The binder covers a mostly helical surface of a DUF433 domain-containing protein from the Terrabacteria group. One stretch of this surface offers a leucine-rich patch flanked by an arginine and a lysine, and another mixes acidic side chains with alanines and leucines.

Target sequence: MAISPTMDALIEQNSKLRGGRPLIAGTGTTVRTIVGLYKLGLVPEEIAVQLPHLSLAQIYAGLTYYHLHVDAVEADILADAEAQLMAQASQTNDAR

The binder is an antibody Fv, which starts as: VH: QVQLQESGPGLVKPSQTLSLTCSFSGFSISDLDVTVGWIRQPSGKGLEWLAYISGIDLTSYNPSLKSRLTISKDTSKNQVSLKITSVTAADTAVYFCARGEYYYFLYWGQGTLVTVSS VL: DIQMTQSTSSLSASVGDRVTITCRASQRINKELAWYQQKPGKAVKLLIYYSKLLISGVPSRFSGSGSGTDYTLTISSLQQEDFATYFCQQYYGRVYTFGQGTKLEIK

Modelled complex:
């Protein structure tokens, strides 16, 4: 009997990938990205259209991880938005 | 640097359509994780969310006002627009546009006053 | 729709005071609540999201807490620049709603 992936196997954190943010294993997609789309009102099948490299199993794993680690994922959403602000401010100053 | 600025007619007569434009810089409305929304504040009152539009063209409206609202975007002009039909004195307010991170509003414009009066 | 109630519309305080502003939701909102600061002539400023997480650059004297239906914003030692109107906003439901605001005035 082949070993099926566990929920833990579908999520990874690697300090060398996206700064250790929770990712869908084997991809560069953060759990934060899946959660953001879901909260905008997309159902998992619609998220799969937006992120066609992910299976429904991977999308549901990301949503499950979120509900188990709400504080960490919510902090990740904020950090990503703030990083964009800092990068835009630096580009504006440097671009001149 | 993210900036948003509202523009509107200032004065609108009852029953007409109110048109508002949000012009912004420092981001694109086509980005996957961006929303732009409209919030209004009648004098001396609280804030009321009206609508948002996302980078993936999802729209959402305050259901008490939905039949009168239309939100749209022009990505090439970095603009988001809101129309409110059949206005009354109850629509007199300061109107804000704001960039959101999905659900909460991180950057706000300064607001523009719209008065509905005969 | 989820109604947000800030029972105190105006609050007077002095510099150095500890101030608590409350916000109650008409149903449980799973901590999906933000706090905003509004000053005349200035853009509205997001302070806190997810009931307790501070936006970068917001002074540490601001803190948020709460769960279920009851949420608070606390300023541990009030400064002159903190006199403003404070709004809560829920983003748990599909319709985003704000409290009516609490104006913090100098005593």
């Amino acid at each position: 009997m082949a070993i099926s992936p566990t929920m833990d196997a579908l999520i990874e954190q690697n300090s060398k990938l996206r700064g250790g943010r929770p990712l869908i294993a084997g991809t560069g997609t953060t759990v934060r990205t899946i959660v953001g789309l879901y909260k905008l009102g997309l159902v998992p099948e619609e998220i799969a259209v937006q992120l066609p490299h992910l299976s429904l199993a991977q999308i549901y794993a990301g949503l499950t991880y979120y509900h188990l680690h709400v504080d960490a994922v919510e902090a990740d959403i904020l950090a990503d938005a703030e990083a964009q602000l800092m990068a835009q401010a630096s580009q504006t100053n440097d671009a001149r | 640097q993210v900036q948003l600025q509202e523009s509107g007619p200032g004065l609108v007569k009852p029953s007409q359509t109110l048109s508002l434009t949000c012009s912004f810089s420092g981001f694109s409305i086509s980005d996957l994780d961006v929303t732009v929304g409209w919030i209004r504040q009648p004098s001396g009152k609280g804030l009321e969310w009206l609508a948002y539009i996302s980078g993936i063209d999802l729209t959402s409206y305050n259901p008490s006002l939905k039949s009168r609202l239309t939100i749209s975007k022009d990505t090439s002009k970095n603009q988001v627009s809101l129309k409110i039909t059949s206005v009354t004195a109850a629509d007199t307010a300061v109107y804000f546009c704001a960039r959101g991170e999905y659900y909460y509003f991180l950057y706000w414009g300064q607001g523009t006053l719209v008065t509905v009066s005969s | 729709d989820i109604q947000m109630t800030q029972s105190t519309s105006s609050l007077s305080a002095s510099v150095g005071d500890r101030v608590t502003i409350t916000c109650r939701a008409s149903q449980r909102i799973n901590k999906e609540l933000a706090w905003y600061q509004q000053k005349p002539g200035k853009a509205v400023k997001l302070l806190i999201y997810y009931s307790k997480l501070l936006i970068s650059g917001v002074p540490s004297r601001f803190s948020g807490s709460g769960s279920g239906t009851d949420y608070t914003l606390t300023i541990s030692s009030l400064q002159q620049e903190d006199f403003a109107t404070y709004f809560c906003q829920q983003y748990y439901g599909r319709v985003y709603t704000f409290g009516q605001g609490t104006k913090l005035e100098i005593k």

Residues are numbered sequentially along each chain, not by an antibody scheme. Binder residues are marked heavy or light. All structures and binding effects described here are computed, and none has been measured. Each candidate is built from and compared with the template, the best design so far.

The first candidate carries heavy Y104→T, and predicted affinity increases sharply. The tyrosine, in CDR-H3, only grazes target I77 and L78, and the threonine only grazes L78. The gains appear elsewhere: heavy E101 now rests against target L78, heavy Y102 against target L37 and heavy V2 against target Q84, although light S56 loses its packing on target E82. A bulky ring that contributes little may have been keeping its neighbours from settling. This candidate becomes the template.

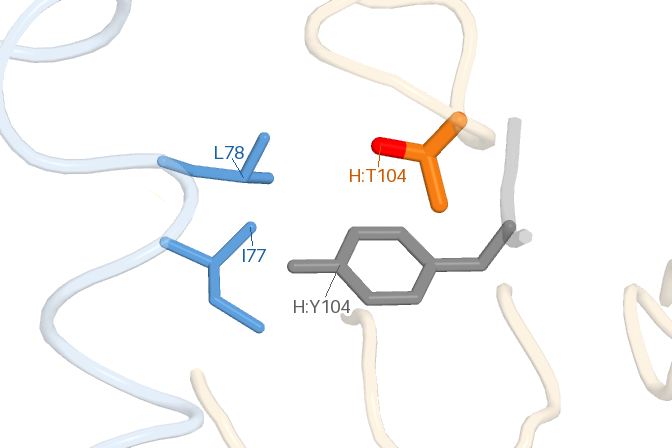
Heavy Y104→T beside target I77 and L78, with the old side chain in gray, the new one in orange and target residues in blue. Only one of the repeated predictions is pictured each time, with dashes for its possible hydrogen bonds; the text goes by what most predictions agree on, which may be fewer bonds.

Next door, heavy Y103→N leaves computed binding about level. The tyrosine lies against target K39 and I77 and hydrogen bonds to target E74. Asparagine keeps only the K39 contact, and heavy Y102 loses touch with target I77. The ring's extra contacts therefore seem to bring little net benefit. The template stays.

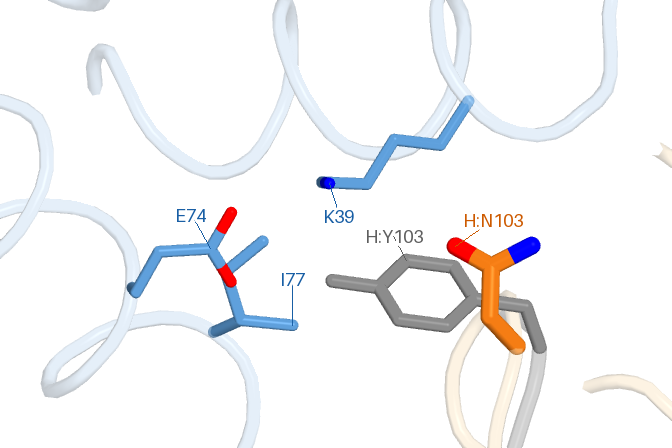
Heavy Y103→N with target K39, E74 and I77.

The pair heavy T59→K/Y103→P is expected to hurt badly. Heavy position 59, in CDR-H2, has no lasting target contact with either side chain. Proline gives up target E74 and I77 and scarcely reaches K39. Despite some new contacts elsewhere, the start of the heavy chain also lets go of target Q84 and Q88. Proline restricts the backbone and could distort CDR-H3, but the two edits are not tested apart. Neither is kept.

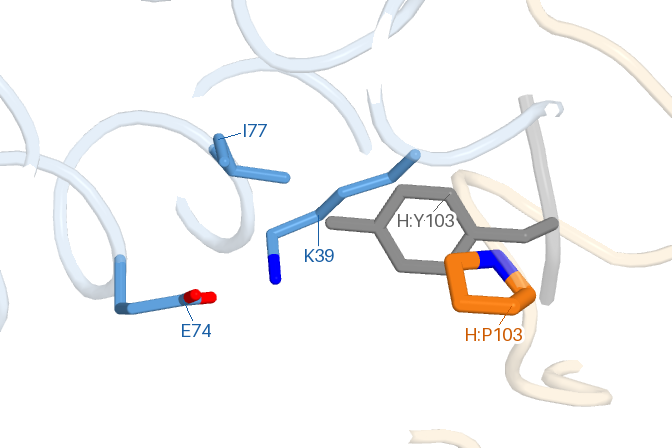
Heavy Y103→P with target K39, E74 and I77.

With light I55→L, in CDR-L2, predicted affinity is essentially unchanged. Both isomers sit against target E82, as might be expected of side chains so alike in size and chemistry. Light Y49 loses hydrogen bonds to the backbone of target E74 and A75, at no evident cost. The template is retained.

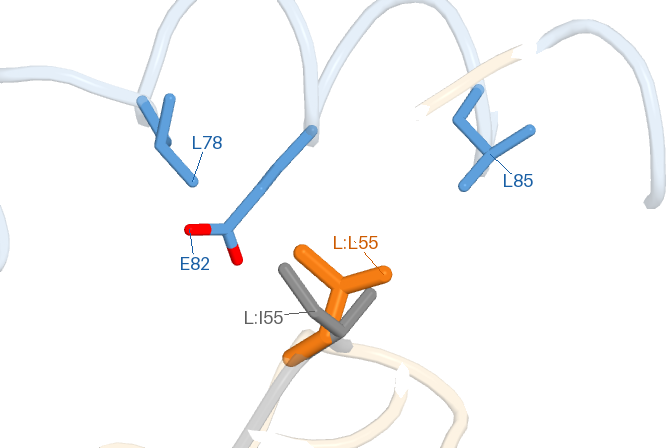
Light I55→L with target L78, E82 and L85.

Light R94→Y, in CDR-L3, is expected to reduce affinity. Both side chains contact target L40 and G41, but only arginine hydrogen bonds to the L40 backbone. Heavy E101 and Y102 also lose packing on target L78 and I77 respectively, and light Y49 loses its hydrogen bond to target E82. A flexible donor may suit this helix end better than a rigid ring, and the arginine stays.

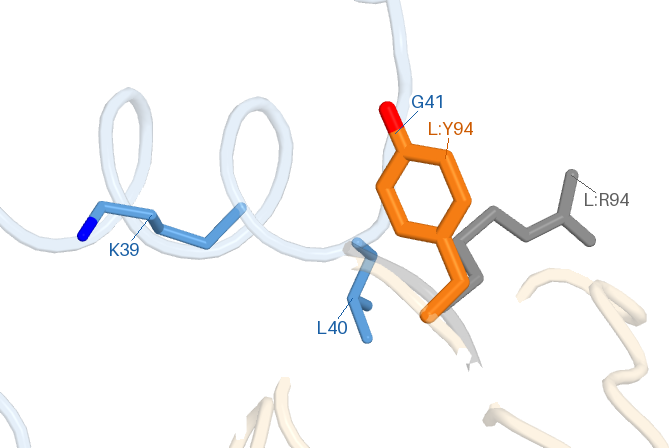
Light R94→Y with target K39, L40 and G41.

Combining heavy E101→F/light Y49→V makes computed binding go down. The CDR-H3 glutamate forms a salt bridge with target R32 and touches target L78 and A81, whereas phenylalanine keeps only A81. In the light framework, valine still meets target L78 but cannot reproduce the tyrosine's hydrogen bonds to target E82 and the backbone of E74 and A75. Either loss of polar contacts could explain the decline, and both edits are dropped.

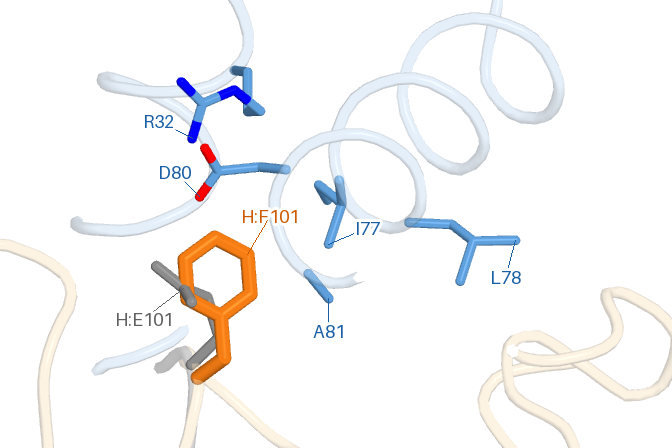
Heavy E101→F with target R32, I77, L78, D80 and A81.

The candidate with heavy Y103→E is expected to be a much weaker binder. Its complex cannot be modelled reliably, so there are no new contacts to compare. The tyrosine it replaces hydrogen bonds to target E74, which makes repulsion between two acids a plausible cause, even with target K39 nearby. The edit is set aside.

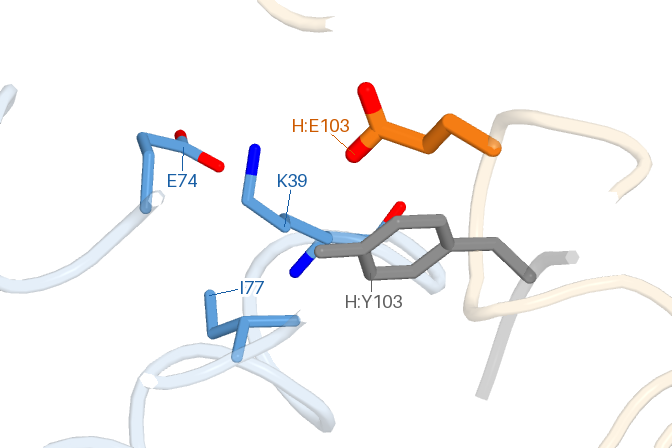
Heavy Y103→E with target K39, E74 and I77.

Together, heavy Y103→T/light I55→L are expected to enhance affinity. Threonine holds on to target K39 while giving up I77 and E74, and leucine maintains the contact with target E82. Around them, heavy E101 gains a hydrogen bond to the backbone of target A81, light Y49 packs against target A75 and light S56 against target E82, though some other contacts lapse. Since the leucine was neutral alone, the benefit probably comes from the threonine or from the combination. Both edits enter the template.

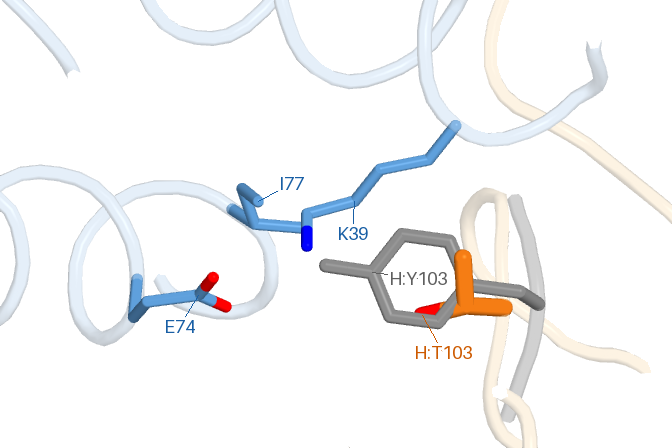
Heavy Y103→T with target K39, E74 and I77.

Heavy D33→R reverses a charge in CDR-H1, and predicted affinity decreases. Aspartate pairs with target R32 but lies close to the like-charged target D80. Arginine pairs with D80 instead, while heavy Q1, V2 and G26 lose contacts around target Q84 and Q88. Salt bridges are not necessarily interchangeable, and the one to R32 may hold the heavy chain in a more favorable position. The aspartate remains.

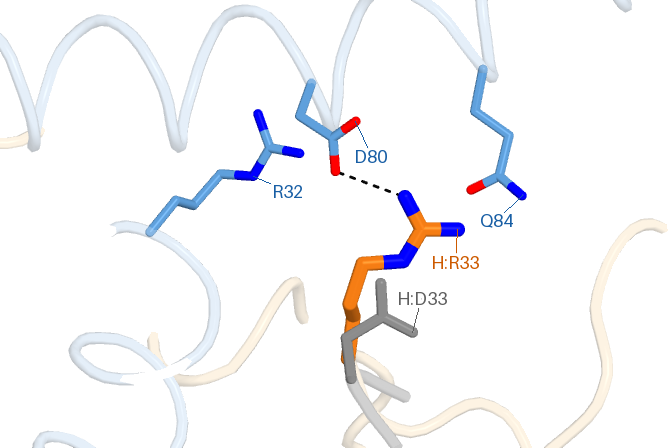
Heavy D33→R with target R32, D80 and Q84.

In the same loop, heavy I29→T is expected neither to help nor to hurt. Neither side chain engages the target consistently. Elsewhere, heavy I56 picks up target L37, while heavy E101 loses its hydrogen bond to target A81 and light S56 its packing on target E82. The edit is not carried forward.

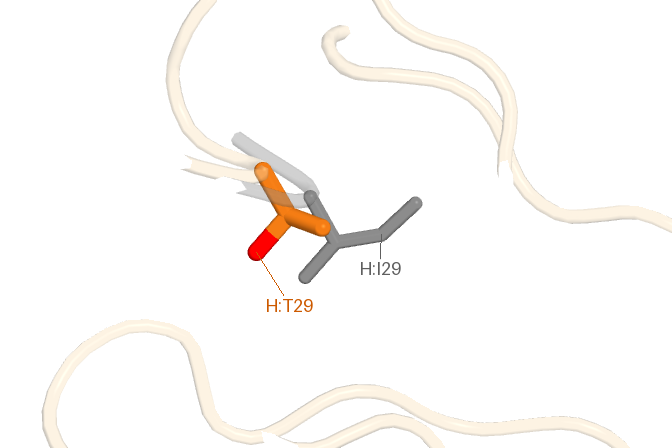
Heavy I29→T, with no target residue near enough to be drawn.

After light L55→N, computed binding goes down. Leucine leans on target E82, but the polar asparagine finds no stable partner, and heavy Q1 and V2 lose contacts with target Q84 and Q88. Leucine and isoleucine both pack here, which suggests that the position needs a nonpolar surface, perhaps to meet the carbon stem of the glutamate. The template keeps its leucine.

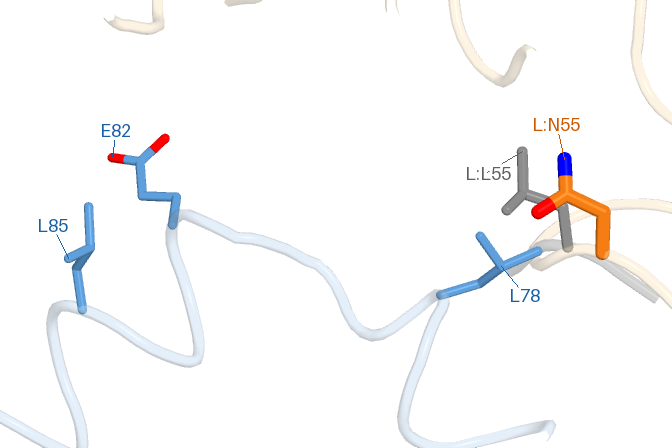
Light L55→N with target L78, E82 and L85.

The double edit heavy Y102→F/T103→S leaves predicted affinity about where it was. Phenylalanine retains the tyrosine's contacts with target G36, L37 and L40 and adds R32 and T33. Serine, lacking threonine's methyl group, loses target K39 and only brushes I77. A gain and a loss may be cancelling, though this candidate alone cannot show that. The template is unchanged.

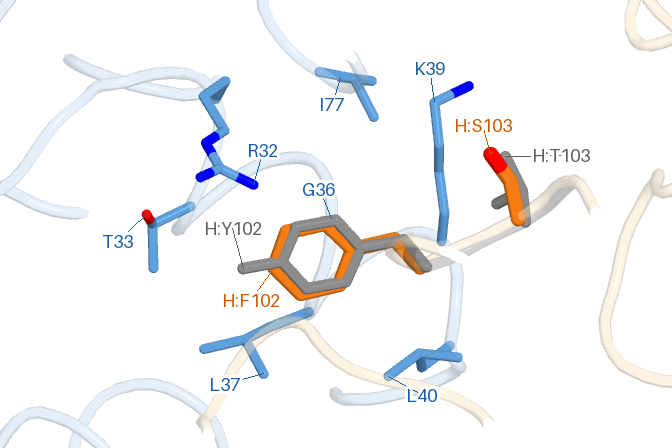
Heavy Y102→F/T103→S with target R32, T33, G36, L37, K39, L40 and I77.

Light S56→Y, in CDR-L2, makes no appreciable difference to computed binding. Both residues touch target E82 and M86 and form a backbone hydrogen bond to E82. Tyrosine lacks serine's additional hydrogen bond to that glutamate, and heavy V2 slips off target Q84. The larger side chain finds no new partner and is not adopted.

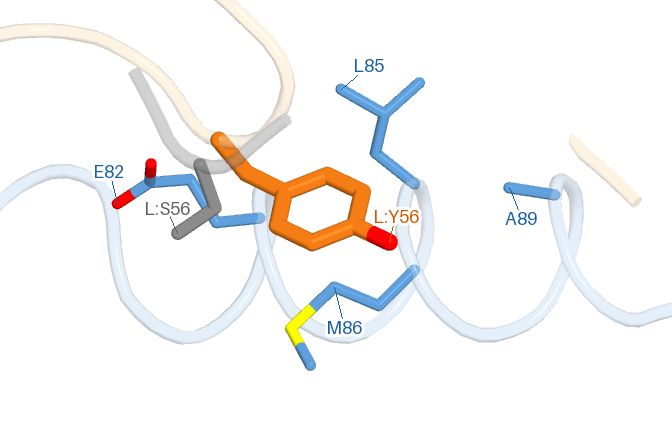
Light S56→Y with target E82, L85, M86 and A89.

On its own, heavy Y102→F is expected to help. The ring still covers target G36, L37 and L40, and now reaches T33 as well. Glycine has no side chain, so it leaves room on the helix for a flat ring, and removing the hydroxyl probably improves the fit to this largely nonpolar patch. The result also implies that serine at heavy position 103 offset the benefit in the earlier pair. This candidate becomes the template.

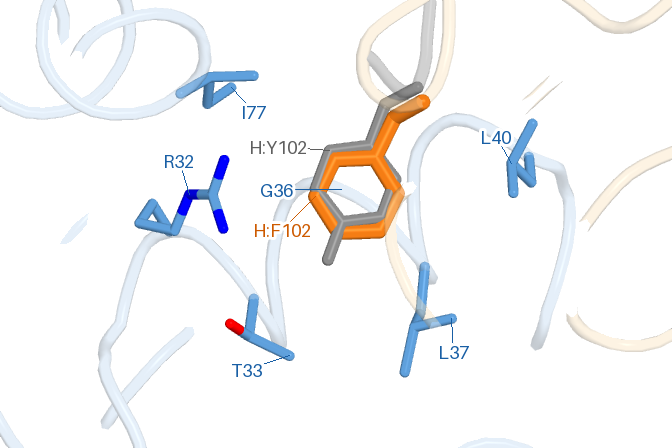
Heavy Y102→F with target R32, T33, G36, L37, L40 and I77.

With heavy T104→N, predicted affinity holds steady. Asparagine makes fuller contact with target L78 than threonine does, and light R94 gains target G41, but heavy E101 now sits near the like charge of target D80. These effects may balance, and the threonine stays.

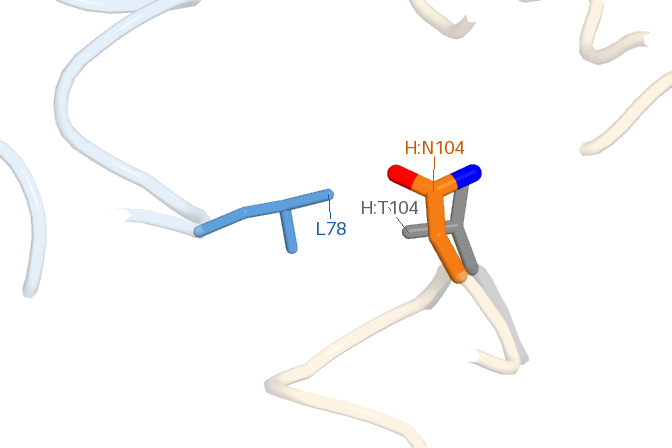
Heavy T104→N with target L78.

The best design overall carries heavy Y102→F/Y103→T/Y104→T and light I55→L, and it is expected to be a much stronger binder than the starting Fv. Its interface is modelled with confidence.

Final sequence: VH: QVQLQESGPGLVKPSQTLSLTCSFSGFSISDLDVTVGWIRQPSGKGLEWLAYISGIDLTSYNPSLKSRLTISKDTSKNQVSLKITSVTAADTAVYFCARGEFTTFLYWGQGTLVTVSS VL: DIQMTQSTSSLSASVGDRVTITCRASQRINKELAWYQQKPGKAVKLLIYYSKLLLSGVPSRFSGSGSGTDYTLTISSLQQEDFATYFCQQYYGRVYTFGQGTKLEIK

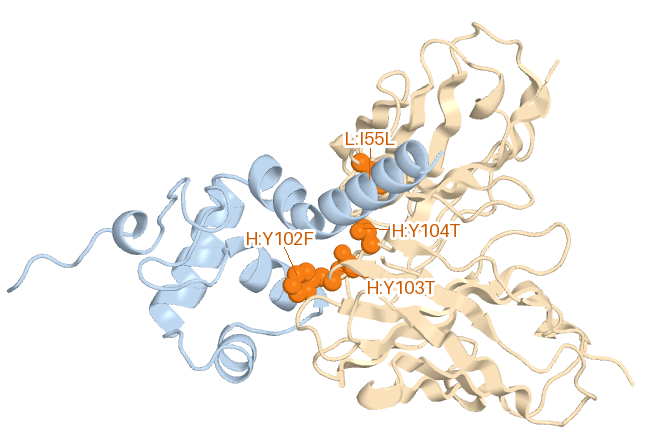
The whole final complex, with the target in pale blue, the binder in pale orange and side chains that differ from the start as orange spheres.

Against this target, the predictions favor a CDR-H3 with one well-placed ring followed by compact side chains. Heavy position 102 prefers phenylalanine over target T33, G36, L37 and L40, while heavy Y52 and L58 help cover L40. Heavy 103 does best with threonine against target K39, at least alongside light L55, and heavy 104 suits threonine or asparagine better than tyrosine.

Around that core, the predictions favor acids at heavy 33 and probably 101 to pair with target R32, an aliphatic residue at light 55 against target E82, and arginine at light 94 beside target L40. Light Y49 adds packing and a hydrogen bond, although its contribution is not isolated, and light 56 accepts serine or tyrosine. Light E32 and K52 form salt bridges with target K39 and D71, which no candidate tests.

The changes to avoid, because predicted affinity falls with them, are glutamate and probably proline at heavy 103, arginine at heavy 33, asparagine at light 55, tyrosine at light 94, and replacing heavy E101 and light Y49 together with nonpolar side chains.